User: Which surface does this nanobody cover on its target, an Ig-like domain of rat MAM domain-containing glycosylphosphatidylinositol anchor protein 2?

Target: PSIKLLVDDPIVVNPGEAITLVCVTTGGEPMPSLTWVRSFGTLPEKIVLNGGTLTIPAITSDDAGTYSCIANNNVGNPAKKSTNIIV

Starting nanobody: QVQLQESGGGLVQAGGSLRLSCTYSGQTSSILFIGWFRQAPGKERETVATILISDGIAQYADAVKGRFTISRDNAKDTVYLEMNSLKPEDTAVYYCASTNKSERLGVFSNWGQGTQVTVSS

Predicted structure:
Amino acid sequence: PSIKLLVDDPIVVNPGEAITLVCVTTGGEPMPSLTWVRSFGTLPEKIVLNGGTLTIPAITSDDAGTYSCIANNNVGNPAKKSTNIIV
Amino acid sequence: QVQLQESGGGLVQAGGSLRLSCTYSGQTSSILFIGWFRQAPGKERETVATILISDGIAQYADAVKGRFTISRDNAKDTVYLEMNSLKPEDTAVYYCASTNKSERLGVFSNWGQGTQVTVSS
Repeated sequence: PSIKLLVDDPIVVNPGEAITLVCVTTGGEPMPSLTWVRSFGTLPEKIVLNGGTLTIPAITSDDAGTYSCIANNNVGNPAKKSTNIIV
Repeated sequence: QVQLQESGGGLVQAGGSLRLSCTYSGQTSSILFIGWFRQAPGKERETVATILISDGIAQYADAVKGRFTISRDNAKDTVYLEMNSLKPEDTAVYYCASTNKSERLGVFSNWGQGTQVTVSS
């Protein structure tokens, strides 16, 4: 599968700002499922995650780091693209 | 620049319903997402719902799933939040905010002034 991130890399934000990370499929059959993961640690509990969209309502320095979108349709290797949040 | 204006807040009894409106203006073709956020006194701001303006795909916080519906009317440049089965814990100032396709991509950079929703028991 193939994917595209609709966000900056890095994403530079001030504490307290709201952000959304958006991942869309650009190819792959069958249509892949999308999810977000964090390279170090777990996703904050207060986020809203739905498929390729992850929303953080009020960012803190604890939310900084690398976030990756993973697309998998069980055909070949999963696709992965990452972005960094800098607070 | 995009301007956002909320309306529809008020006082309602528990179990009641309200519909919030977020009317956007200015450079509206640059909007990617509209989101509803809320903040109660002494609490951190939380996400309520977001909607992708181009196709209407929505997401909801777990606390509001099944009770709240976000929708759009692109002809009126308005996003709605239908709130049903309201609970006292839904009491907060509700804000709409938008992201931009070309500046600080992914950041909700345009915010309304907020509308108060108060749910009494």

Model: Its CDR3 lies along the target's Leu6 to Asp8 loop and Glu17 to Thr20 stretch, while CDR2 and the framework cover strands around target Val48 and Thr55. Numbering is sequential along each chain, with no antibody scheme. All structures and outcomes here are computed predictions, untested by experiment.

User: How does lysine in place of the binder's Val107, which rests against target Ile19, alter recognition?

Model: Predicted recognition worsens, and no reliable pose emerges. A charge probably suits this greasy spot poorly.

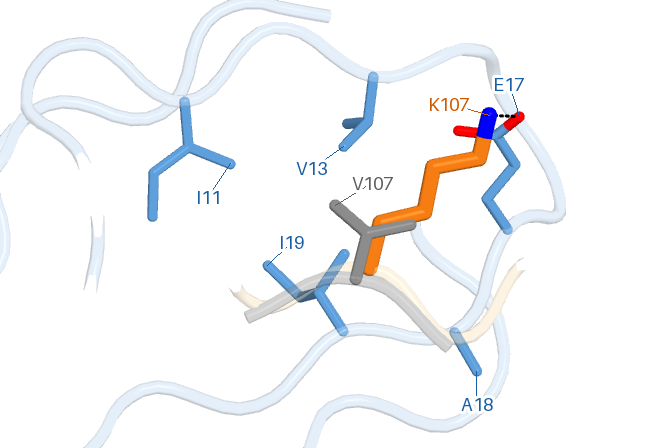
Lysine at 107 near target Ile11, Val13 and Ile19, with the old side chain gray, the new orange and the target blue. Each close-up shows one of several predicted models, with close polar atoms joined by dashes; the text goes by what most predictions agree on, which may be fewer bonds.

User: What is the impact of valine in place of CDR3's Thr99, which grazes target Thr20?

Model: Positive, the predictions say, making this the best design so far. Valine also only grazes Thr20. Binder Leu105 gains a backbone hydrogen bond with target Asp8, while Phe33 loses target Thr20 and Val107 loses target Ile19. Replacing a hydroxyl with a methyl may subtly reseat the loop.

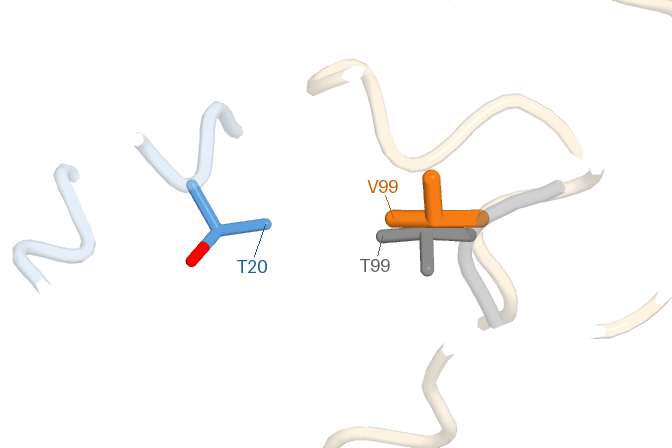
Valine at 99 beside target Thr20.

User: Does it hold on as well with leucine in place of Gln59, glycine in place of Leu105 and glutamate in place of Gly106? The originals hydrogen-bond to target Asn50, Asp8 and Thr20, respectively.

Model: No, it is predicted to hold less well, with no dependable pose. Lost polar bonding, a floppier loop or crowding could each contribute.

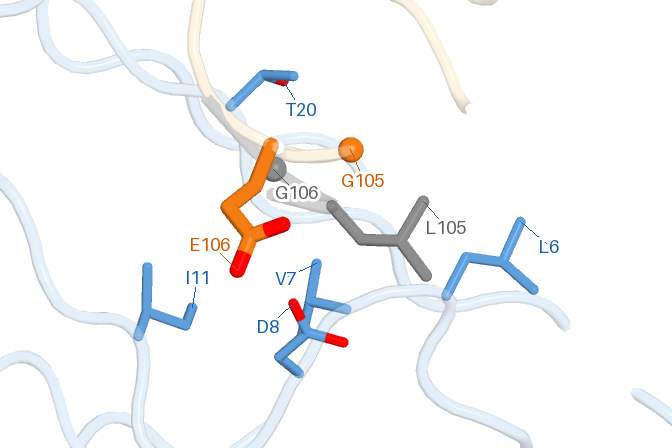
Glycine at 105 and glutamate at 106 near target Val7, Asp8 and Thr20.

User: How is the favourability of binding affected by asparagine in place of CDR1's Ser30, which has no steady target contact?

Model: It is essentially unaffected in the predictions. Asparagine finds no partner either, so the swap is not kept.

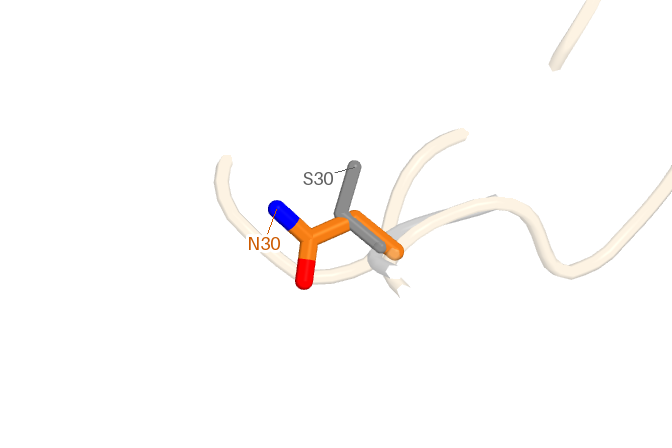
Asparagine at 30, with no target residue close enough to draw.

User: What happens to recognition with serine in place of Phe33, tryptophan in place of Val107 and methionine in place of Phe108? Phe33 touches target Val22, Val107 skims Ile11 and Val13, and Phe108 covers Ala18 to Thr20.

Model: Predicted recognition worsens sharply, and the pose is uncertain. Removing two aromatic rings while adding bulk at 107 plausibly spoils the fit.

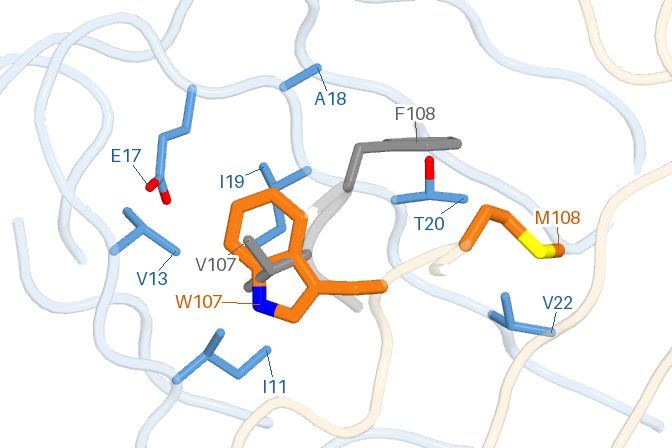
Tryptophan at 107 and methionine at 108 near target Val13, Ala18 and Ile19.

User: How would you describe histidine in place of Ala58, leucine in place of Gln59 and lysine in place of Val107? Ala58 grazes target Asn50, Gln59 hydrogen-bonds to it, and Val107 skims target Val13.

Model: Strongly negative for binding, most likely, with no trustworthy pose. Leucine cannot make glutamine's hydrogen bond, and lysine has already fared poorly alone.

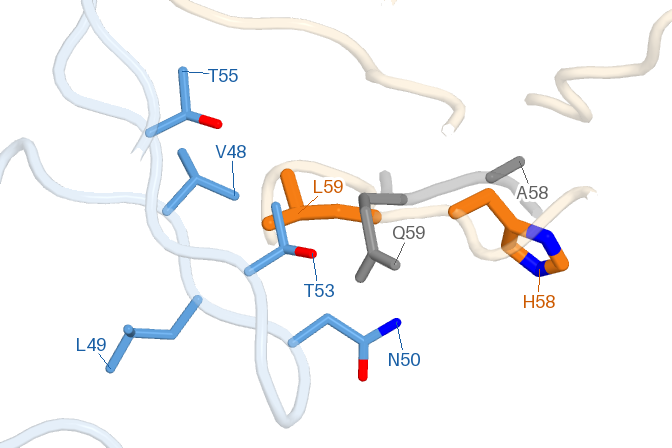
Histidine at 58 and leucine at 59 near target Val48, Asn50 and Thr53.

User: Does it hold on with just lysine in place of Gly106, whose backbone pairs with target Thr20?

Model: Far less well, by prediction, and no pose is convincing. Such close backbone pairing probably leaves little room for a long side chain.

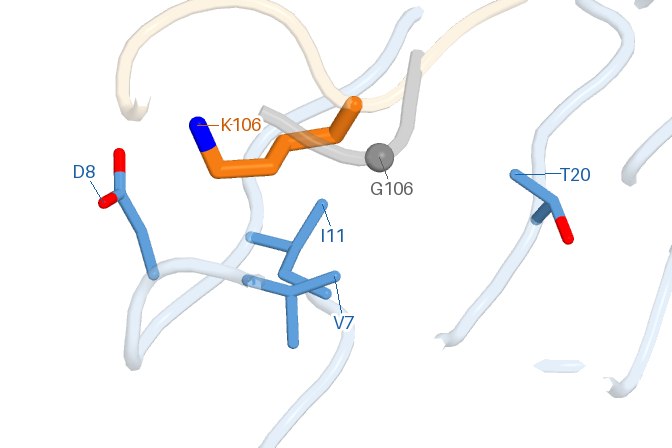
Lysine at 106 near target Val7, Ile11 and Thr20.

User: How favourable is binding with alanine in place of that same Gly106?

Model: Computed favourability goes down. Alanine keeps the Thr20 bond and touches target Val7 and Ile11, but binder Leu105 loses its hydrogen bonds to target Asp8. Despite small gains elsewhere, even a methyl seems to displace the loop.

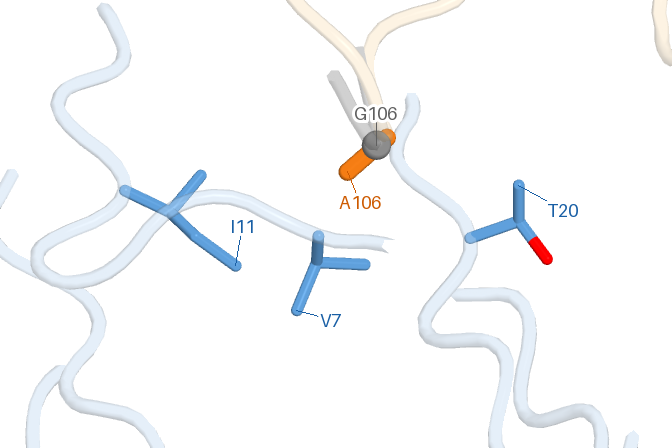
Alanine at 106 among target Val7, Ile11 and Thr20.

User: How does recognition change with isoleucine in place of Thr28, leucine in place of Phe33 and arginine in place of Leu105? Thr28 touches nothing steadily, Phe33 meets target Val22, and Leu105 lies against Val7 and Asp8.

Model: Predicted recognition improves, and all three carry forward in the best design so far. Arg105 keeps the backbone bonds to target Asp8, adds a salt bridge with it, hydrogen-bonds to Val7's backbone and reaches Leu6. Leu33 meets target Thr20, while Ile28 stays free. Charge pairing is a plausible reason, though no swap is isolated.

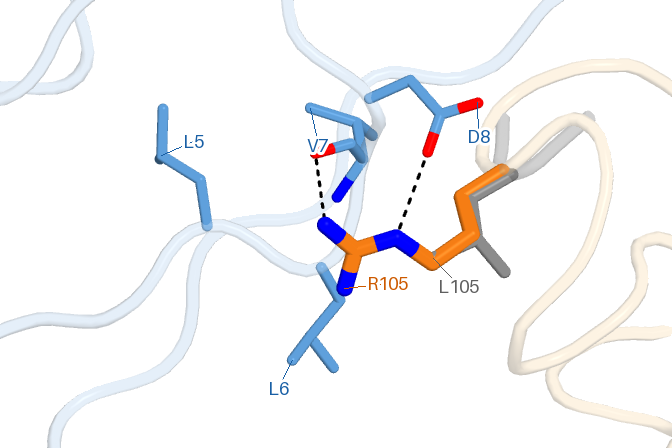
Arginine at 105 beside target Leu6, Val7 and Asp8.

User: What is the impact of threonine in place of Ala58, aspartate in place of Asn100 and isoleucine in place of Arg105? Only Arg105 has steady contacts, notably with target Asp8.

Model: Negative for binding, most likely. Ile105 keeps the backbone bonds to Asp8 but loses the salt bridge, which may explain the drop. Thr58 only brushes target Asn50, and Asp100 finds no partner.

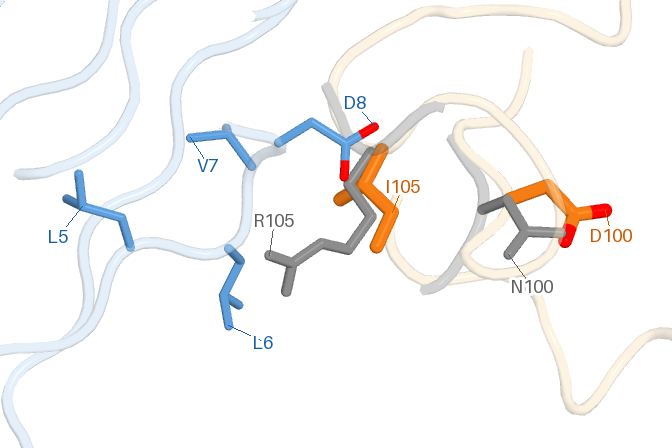
Isoleucine at 105 and aspartate at 100, with target Leu5 to Asp8.

User: Does it hold on with isoleucine in place of Leu33, tyrosine in place of Arg104 and glutamine in place of Arg105? Leu33 touches target Thr20, and the arginines pair with target Glu17 and Asp8.

Model: No, the modelled hold is much weaker. Ile33 keeps Thr20, but Tyr104 merely skims the Asp8 loop and Gln105 retains only hydrogen bonding to Asp8. A new salt bridge from binder Glu44 to target Lys46 apparently cannot compensate.

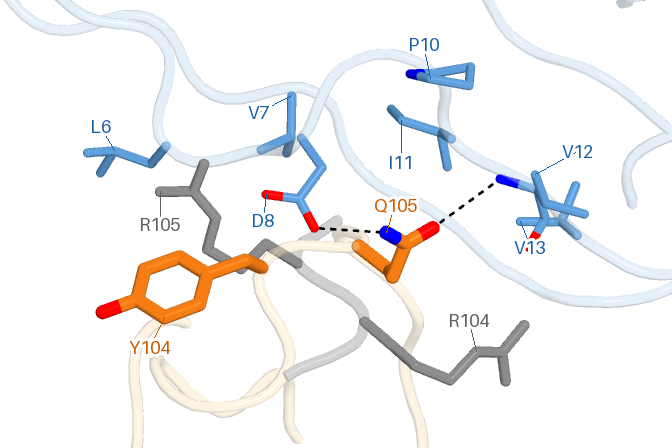
Tyrosine at 104 and glutamine at 105 near target Val7, Asp8 and Val12.

User: How favourable is binding with phenylalanine in place of Leu32, valine in place of Leu33 and leucine in place of Thr50? These touch target Leu6, Thr20 and, lightly, Thr53 and Thr55, respectively.

Model: Predicted favourability falls. Phe32 adds target Val22, but Val33 loses steady contact, Leu50 only skims the surface, and binder Phe108 loses target Thr55. Valine may be too short here.

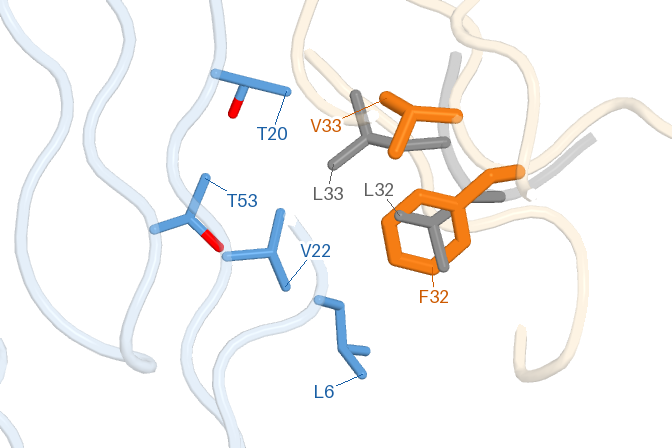
Phenylalanine at 32 and valine at 33 near target Leu6, Thr20 and Val22.

User: What about recognition with lysine in place of Leu32, aspartate in place of Arg105 and serine in place of Gly106? Their main target partners are Leu6, Asp8 and Thr20.

Model: Predicted recognition is far worse. Lys32 hydrogen-bonds to Leu6's backbone, and Ser106 keeps Thr20 while pressing on target Ile11. Asp105, however, puts a negative charge beside target Asp8, so repulsion probably adds to crowding.

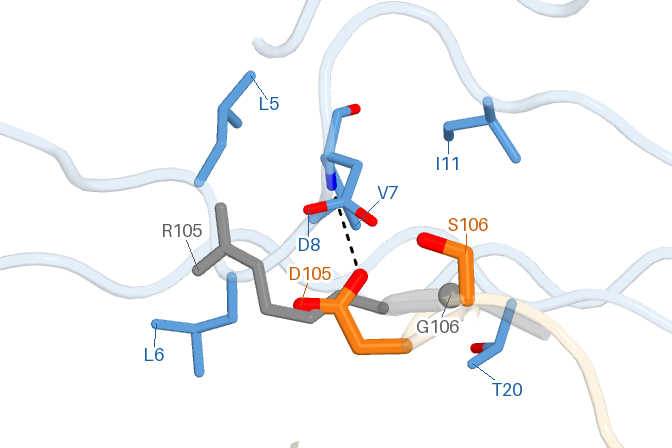
Aspartate at 105 and serine at 106 near target Asp8, Ile11 and Thr20.

User: What is the impact of methionine in place of Leu32, serine in place of Thr50 and alanine in place of Gly106? The originals touch target Leu6, graze Thr53 and Thr55, and pair with Thr20, respectively.

Model: Negative for binding, most likely. Met32 and Ser50 make only light contact. Ala106 again meets target Val7 and Ile11, while binder Arg105 loses target Leu6 and its bond to Val7, echoing the disturbance from alanine alone.

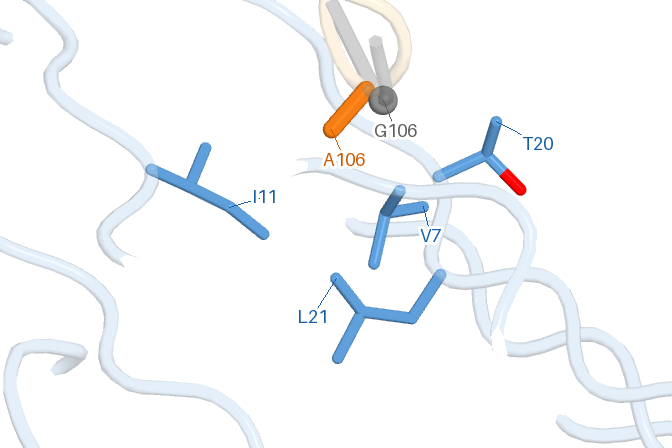
Alanine at 106 near target Val7, Ile11, Thr20 and Leu21.

User: Does it hold on with lysine in place of Arg104, which bonds to target Glu17 and Val12's backbone?

Model: Yes, about as well in the predictions, though the swap is not kept. Lysine loses both bonds and only grazes target Asp8, suggesting those bonds add little.

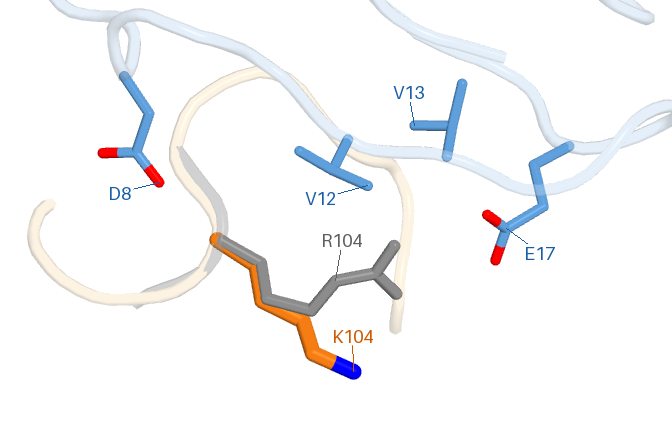
Lysine at 104 with target Asp8, Val12 and Glu17.

User: How favourable is binding with phenylalanine in place of Leu52, arginine in place of Glu103 and isoleucine in place of Val107? Leu52 grazes target Val22, Glu103 has no steady partner, and Val107 touches target Val13.

Model: Predicted favourability rises greatly, giving a new best design so far. Phe52 settles against Val22, Ile107 spans target Ile11 and Val13, and Arg103 stays free. Fuller hydrophobic packing probably outweighs lost hydrogen bonds to target Asn50 and Val12, though the swaps' shares are unknown.

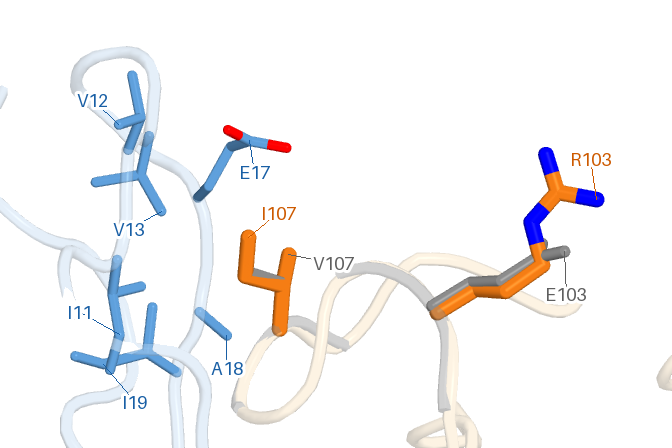
Isoleucine at 107 and arginine at 103, with target Ile11, Val13 and Glu17.

User: How does recognition respond to tyrosine in place of Phe52, histidine in place of Gly106 and threonine in place of Ile107? They currently meet target Val22, Thr20, and Ile11 with Val13, respectively.

Model: Predicted recognition worsens greatly. Tyr52 adds a hydrogen bond to target Thr53, but Thr107 leaves the hydrophobic pair for Glu17. His106 presses on target Val7 and Ile11, and binder Arg105 loses bonds to that loop's backbone. Crowding and lost packing likely combine.

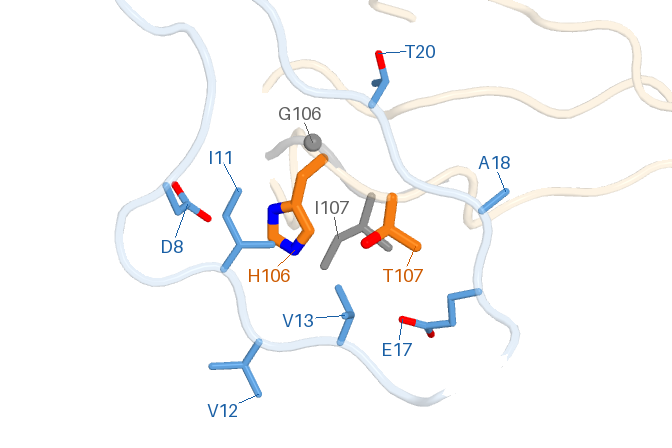
Histidine at 106 and threonine at 107 near target Ile11, Glu17 and Thr20.

User: What is the impact of alanine in place of Leu32, asparagine in place of Arg105 and isoleucine in place of Phe108? Leu32 skims target Leu6 and Val22, Arg105 grips Asp8, and Phe108 covers Ala18 to Thr20 plus Thr55.

Model: Strongly negative for binding, most likely, with no credible pose. Asparagine cannot form the salt bridge, and isoleucine probably covers less than the ring.

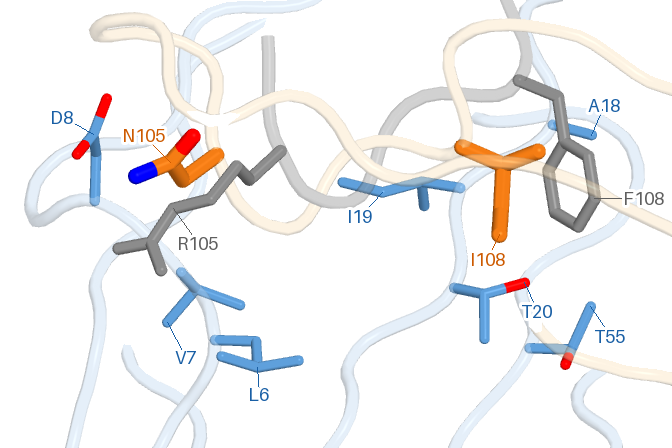
Asparagine at 105 and isoleucine at 108 near target Asp8, Ala18 and Thr55.

User: Does it hold on with asparagine in place of Arg105, methionine in place of Ile107 and leucine in place of Phe108? These contact the target around Asp8, Ile11 and Ala18, respectively.

Model: No, the predicted hold is far weaker and the pose unresolved. Losing charge and ring together may again be responsible.

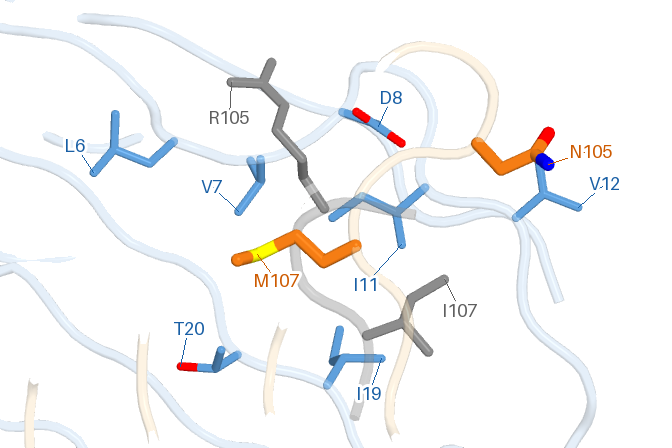
Asparagine at 105 and methionine at 107, laid onto the earlier design's pose near target Asp8 and Ile11.

User: Which design is best overall?

Model: The one combining Ile28, Leu33, Phe52, Val99, Arg103, Arg105 and Ile107. It is predicted to bind far better than the start, with a confidently modelled interface.

Final nanobody: QVQLQESGGGLVQAGGSLRLSCTYSGQISSILLIGWFRQAPGKERETVATIFISDGIAQYADAVKGRFTISRDNAKDTVYLEMNSLKPEDTAVYYCASVNKSRRRGIFSNWGQGTQVTVSS

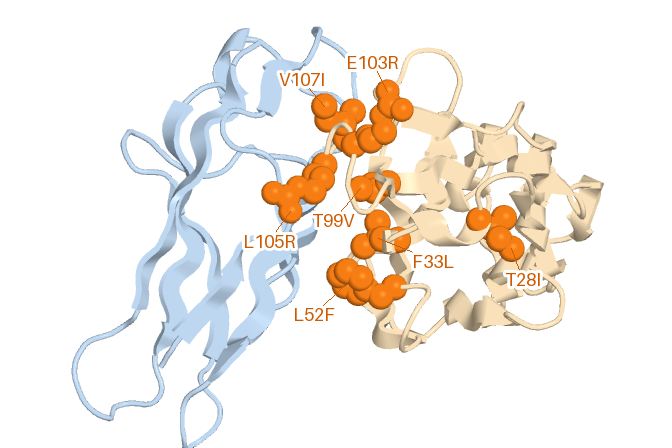
The final complex, target pale blue and binder pale orange, with changed side chains as orange spheres.

User: What does this target want from a binder?

Model: The predictions favour a CDR3 that pairs backbones with target Asp8, Ala18 and Thr20, with arginine at 105 for Asp8 and glycine at 106 for a close approach. They favour hydrophobic side chains nearby: valine at 99 by target Thr20, isoleucine at 107 against Ile11 and Val13, phenylalanine at 108 over Ala18 to Thr20, and phenylalanine at 52 on Val22. Binder Gln59 meets target Asn50, and framework Phe37, Arg45, Thr47 and Trp111 complete the interface.

They disfavour any side chain tried at 106 and lysine at 107. Designs that give up Arg105 or Phe108 also fare worse, although those swaps always come with others.